The target was a bacterial PTS EIIB type-2 domain-containing protein: MKDKVNILLVCGYGVGSSLLLKMTAEKQMVKYGINAEMKHTSAGEASGFSDWADIIAVNSKLADIVNEREFPGKHIIKIMNIMNGDEVGSAINNVVQEYYKDAIKR

The starting design was a helical minibinder of 75 residues: PSLAARRVAARLVREFREVFGPVAEEVVELFEQVIRERESLEESRELLIEMRKDAKGKYHPYYDRFIRIVEEEMQ

Structure prediction before any mutation:
Amino acid sequence: MKDKVNILLVCGYGVGSSLLLKMTAEKQMVKYGINAEMKHTSAGEASGFSDWADIIAVNSKLADIVNEREFPGKHIIKIMNIMNGDEVGSAINNVVQEYYKDAIKR
Amino acid sequence: PSLAARRVAARLVREFREVFGPVAEEVVELFEQVIRERESLEESRELLIEMRKDAKGKYHPYYDRFIRIVEEEMQ
């Protein structure tokens, strides 16, 4: 079982928000004690991470661009408010608690 | 946030409307979040420089303007 989750953060505006989303999510992983590796990318490049990623967190405005068929067996999380770290952390933690319990540190 | 950070945020809202018109709300919100969540303007400046590298070139004038505002308020 995986004791480390690979999390892909997608914000495809090109405005630079995916880096900020990644930093926000990293703080949340510390808060929840989740052993995670994180990468950020644009929507156009996201499918290249399909084999690596376990969880894909995407800005809800891009949900139509991220084709679920390109991520078979992966968990896709839609982030409604990129400025809400609690939303980001909670959504990831819910998936980890259900599917990646061995990645939780204590 | 610090008094300097609050002055930067006020200038962001005022000056971006004046210079860029109906700038996408997401840019303003993004820059406000950077300022709000950092402990200092120096930290904010450093992050904005890295975010600019990640952003498409059409957003670079927005970053250049905001970085200048931050630098001015650091003085």

The site included a target loop running from Y13 to G16, a following helix bearing L19, L20 and M23, and another loop carrying M83. Target H40 and K61 offered polar partners beside this largely nonpolar surface. All structures and outcomes described here were computed, and no affinity measurement backed them. In each round, replacements were made in the best binder so far, called the template, and the variant was compared with it.

Round 1 tried E37M/E50I/K56N. The two glutamates only grazed the target helix, while binder K56 lay against target G14 in a backbone-to-backbone hydrogen bond. Computed binding went down, and the starting design remained the template. The variant could not be placed reliably, so contacts offered no explanation.

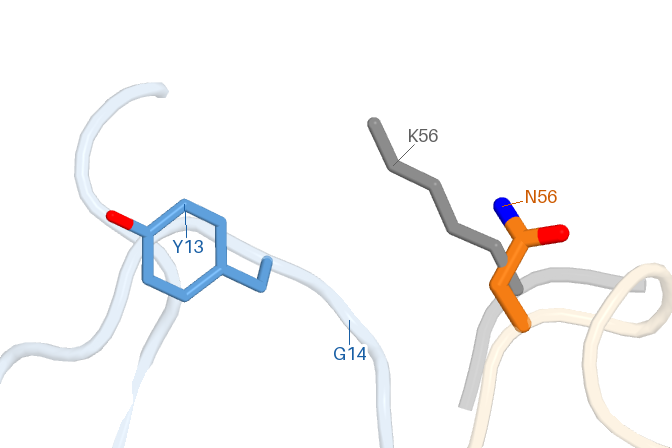
K56N is shown near target Y13 and G14, with the old side chain gray, the new one orange and target residues blue. Only one of the repeated predictions is pictured each time, with dashes for its possible hydrogen bonds; the description keeps to bonds found in a majority of the models.

Round 2 made E26R/K56R/Y59E. Binder E26 hydrogen-bonded to target Y13 and formed a salt bridge with target K61; binder K56 and Y59 both met target G14, with Y59 also covering target V15. The variant underperformed in silico. It had no dependable pose, though arginine facing a target lysine and the loss of an aromatic ring were plausible costs.

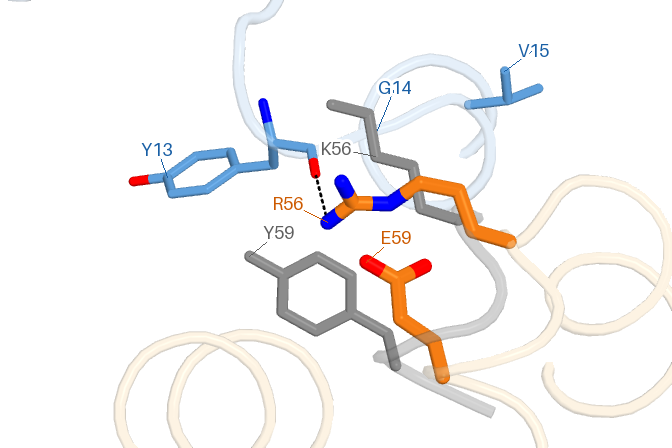
Y59E and K56R appear beside target Y13, G14 and V15.

In round 3, E26M/L30Q/Q33D altered helix 2, where E26 met target Y13 and K61, L30 touched target V15, S17 and L20, and Q33 touched target L20 and M83. The prediction was about level, so the template stayed. M26 and D33 made little contact, but Q30 hydrogen-bonded to target T24 and the M83 backbone, and binder F31 reached target L20. These gains may have offset the losses.

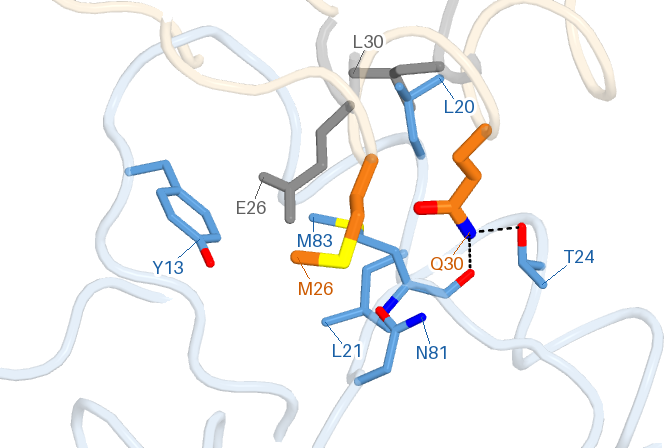
L30Q and E26M are shown near target Y13, L20, T24 and M83, with the old binder laid onto the new pose.

Round 4 introduced V27I/L30F/E50W. Binder V27 brushed target V15 and E50 brushed target L19, while L30 rested on target V15, S17 and L20. The predicted effect was strongly negative. No trustworthy pose emerged; three larger side chains may have crowded the interface.

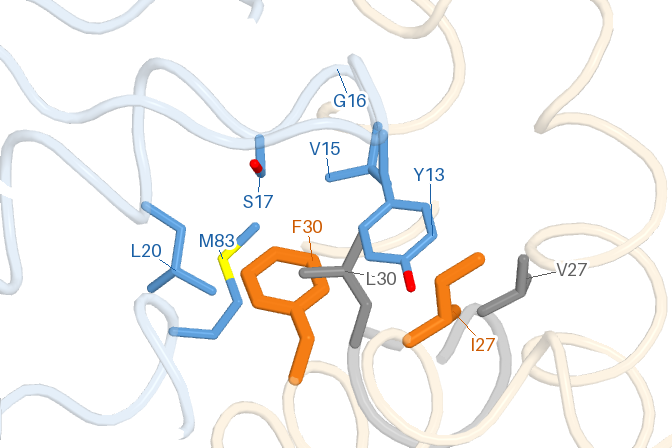
L30F and V27I are drawn with target Y13, V15, S17 and L20.

Round 5 tested Y59R alone, replacing the helix 4 tyrosine that lay over target G14 and V15. It came out far behind in the prediction. The new contacts could not be established, but a flexible, charged side chain was probably a poor substitute for a flat ring against glycine and valine.

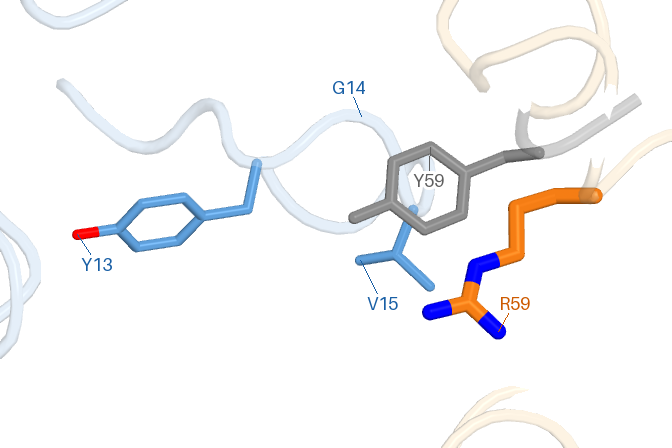
Y59R is shown beside target Y13, G14 and V15.

Round 6 combined E26Q/L30H/E50P, changing the partner of target Y13 and K61, the leucine on target V15, S17 and L20, and a glutamate near target L19. Computed binding fell sharply. With no reliable pose, the cause stayed uncertain: histidine may have packed poorly, or proline may have disrupted helix 3.

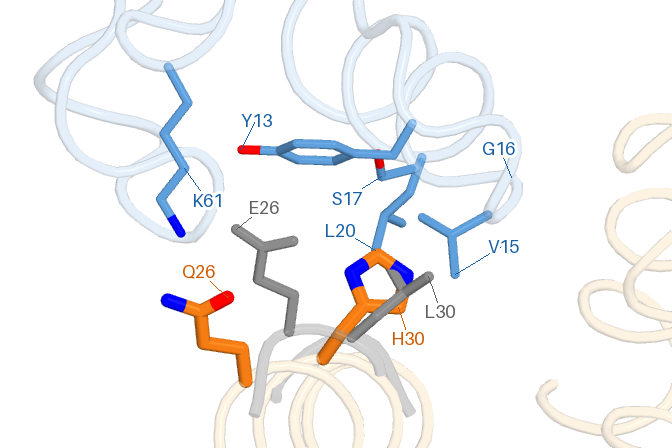
L30H and E26Q appear near target Y13, V15, L20 and K61, with the variant laid onto the earlier design's pose.

Round 7 made V8A/E26Q/V27P. Binder V8 had no lasting target contact, E26 still engaged target Y13 and K61, and V27 just reached target V15. The variant outperformed the template in silico and took its place. Q26 gave up the salt bridge, kept a hydrogen bond to target Y13 and met target N81 and M83. P27 nestled among target Y13, V15, S17 and M83, and binder F31 reached target L20. This broader packing probably helped, though no replacement was isolated.

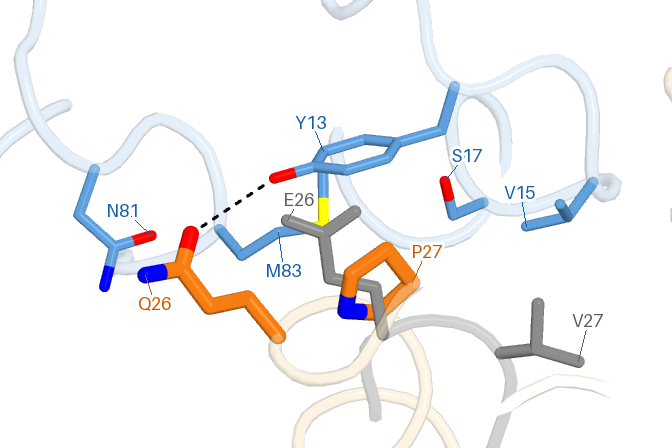
E26Q and V27P are shown among target Y13, V15, N81 and M83, with the old binder laid onto the new pose.

Round 8 brought A24G/E29L/K56D. Binder A24, in a loop, touched target V15, E29 by then had no steady partner, and K56 held target G14. Computed binding went up, and all three were carried forward. L29 settled on target M83, while D56 kept the backbone bond, which needs no particular side chain. G24 made little contact, but binder V23 reached target V15, and Q26 moved its hydrogen bond from target Y13 to the M80 backbone. Pairing leucine with a nonpolar methionine may have contributed.

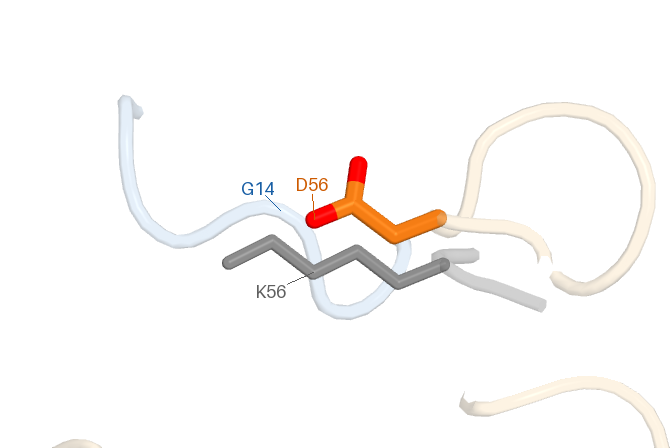
K56D is drawn next to target G14.

Round 9 tried Y62H, at a helix 4 position with no steady target contact. The predicted effect was positive, and this variant became the template. H62 had no steady partner either, so the contacts did not explain the gain.

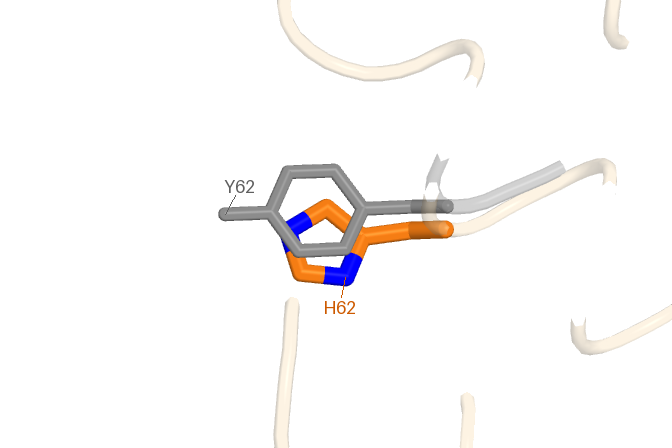
Y62H is shown with no target residue close enough to draw.

In round 10, F20Y/P27I/E37Q replaced a ring on target V15, the proline on target Y13 and V15, and a glutamate now salt-bridged to target K27. The variant underperformed badly in silico. It could not be positioned with confidence, and disturbed loop packing or the lost charge pair could each have mattered.

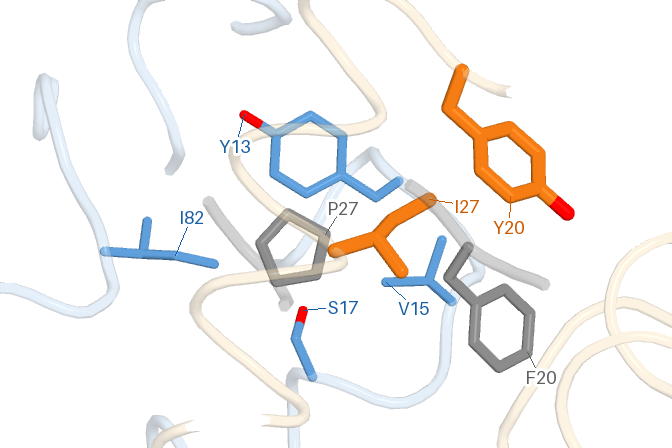
P27I and F20Y appear with target Y13, V15, S17 and I82.

Round 11 tested P27I/L29Y/Q33W. Binder P27 lay on target Y13 and V15; L29 and Q33 touched target M83, with Q33 also bonding to its backbone. The combination was expected to reduce affinity greatly. I27 retained only target V15, Y29 stayed on target M83, and W33 shifted to target T24 and K27. Hydrogen bonds from binder positions 26, 33 and 54 to the target backbone disappeared, suggesting that the bulkier residues had unsettled the fit.

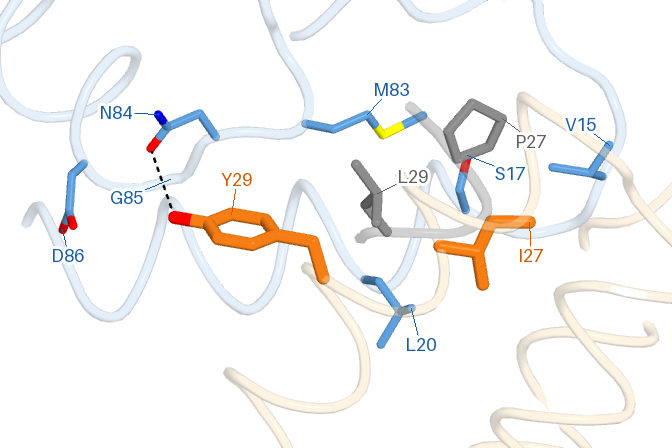
P27I and L29Y are shown near target V15, S17, L20 and M83.

Round 12 made S40T in a binder loop without lasting target contact. Computed binding was essentially unchanged, and the serine was retained. T40 likewise found no partner, and the loss of binder D54's contact with target H40 seemed to cost little.

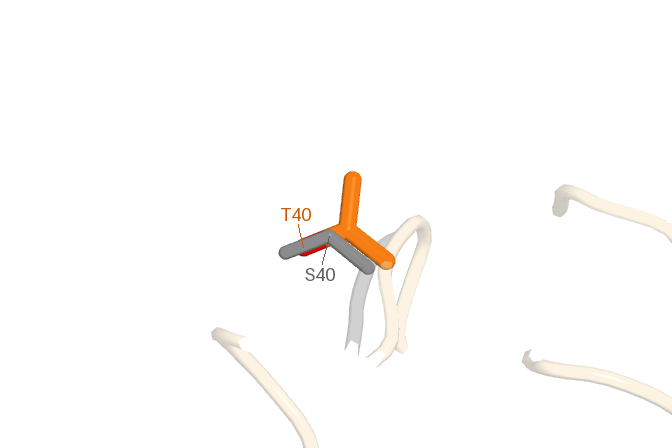
S40T is drawn without any target residue in range.

Round 13 introduced L30N alone, where the leucine now sat among target L20, L21, I82 and M83. The predicted effect was large and negative. N30 kept only target L20 and M83, and binder Q26 lost its bonds to the target backbone. Asparagine was probably too short and polar for this hydrophobic patch; the longer glutamine in round 3 had found compensating hydrogen bonds, albeit in a different background.

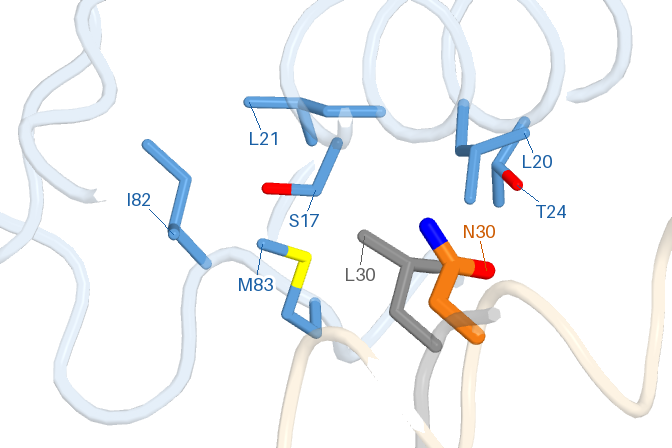
L30N is shown among target L20, L21, I82 and M83.

Round 14 combined L29R/E37M/R38M. Binder L29 touched target M83, E37 paired with target K27, and R38 put a positive charge near that same lysine. The variant came out behind in the prediction. R29 still met target M83, M37 scarcely reached target K27, and M38 had no steady contact. Any relief from repulsion was perhaps outweighed by losing the salt bridge or the leucine.

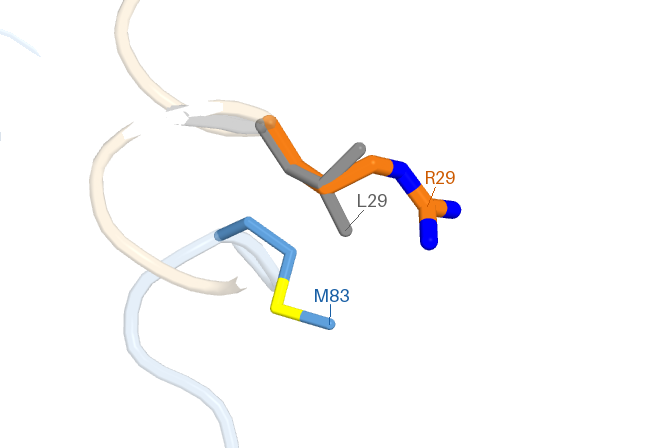
L29R appears beside target M83.

Round 15 tried Q26R. The glutamine fitted against target Y13, I82 and M83, hydrogen-bonding to target N59 and the backbone of M80 and I82. Computed binding dropped steeply. R26 touched target N81 and M83 but preserved only the M80 hydrogen bond, and binder L30 left target L21. A compact amide, able both to donate and to accept hydrogen bonds, apparently suited this spot better.

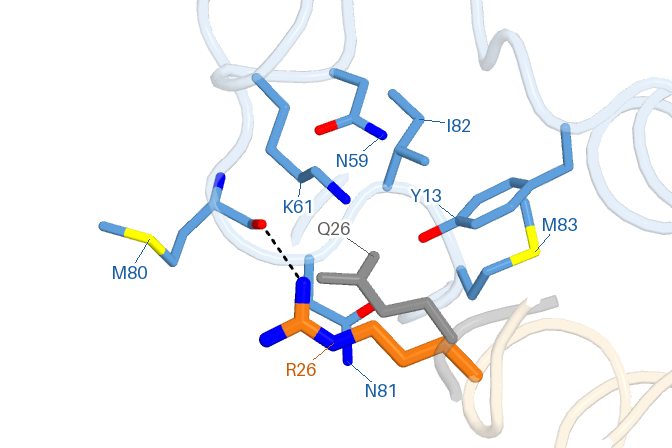
Q26R is drawn with target Y13, N59, K61, M80 and I82.

Round 16 made V23Y in helix 1, where the valine rested on target Y13 and V15. The variant fell far behind the template in the prediction. Y23 merely skimmed target Y13 and lost V15, suggesting that the ring was too large for the valine's space.

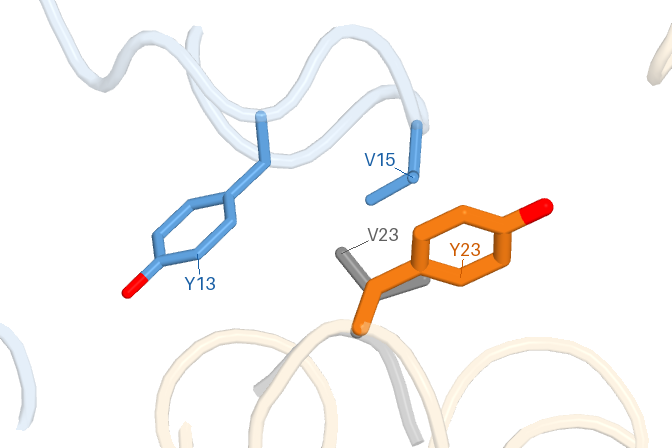
V23Y is shown near target Y13 and V15.

Round 17 tested A10S/Q26E/P27V. Binder A10 had no steady partner, Q26 bonded to target N59, M80 and I82, and P27 lay on target Y13 and V15. The set was expected to reduce affinity and was not kept. S10 stayed out of contact, E26 returned to target Y13 and K61, and V27 held only target Y13. The restored salt bridge seemingly could not make up for the lost hydrogen bonds and packing.

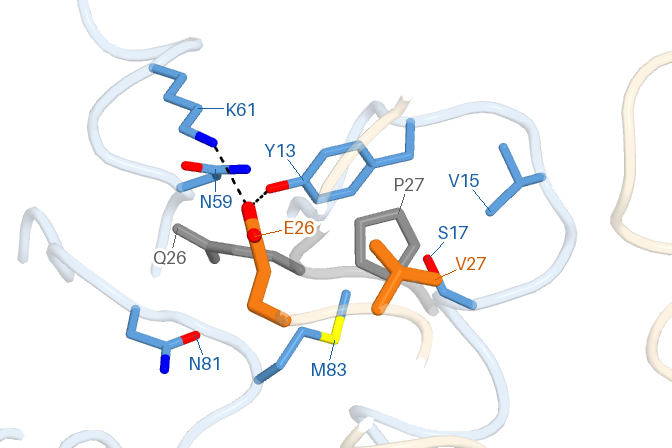
Q26E and P27V appear with target Y13, V15, N59 and K61.

The best design was the template from round 9, carrying V8A/A24G/E26Q/V27P/E29L/K56D/Y62H: PSLAARRAAARLVREFREVFGPVGEQPVLLFEQVIRERESLEESRELLIEMRKDADGKYHPHYDRFIRIVEEEMQ

It came out far ahead of the starting design in the prediction, with a confidently modelled interface.

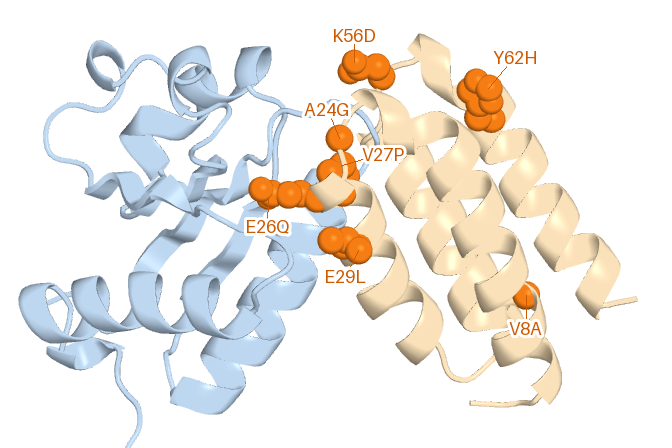
The whole final complex is shown with the target pale blue, the binder pale orange and side chains that differ from the start as orange spheres.

Overall, the predictions favored a close nonpolar fit with a few well-placed hydrogen bonds. Single replacements gave the clearest evidence, pointing to a neutral amide at binder position 26 for target N59 and the M80 and I82 backbone, and to leucine at 30 for target L20, L21, I82 and M83. They also supported a small hydrophobic residue at 23 and an aromatic ring at 59, both against the target's Y13 to V15 loop. Histidine at 62 was preferred for no visible reason.

Combined replacements gave weaker support to proline at binder position 27, leucine at 29 on target M83, and an acid at 37 facing target K27. Position 56 held target G14 through its backbone with either lysine or aspartate. The predictions argued against arginine at 26 or 59, asparagine at 30 and tyrosine at 23, and, less certainly, against adding several bulky side chains to the contact face of helix 2.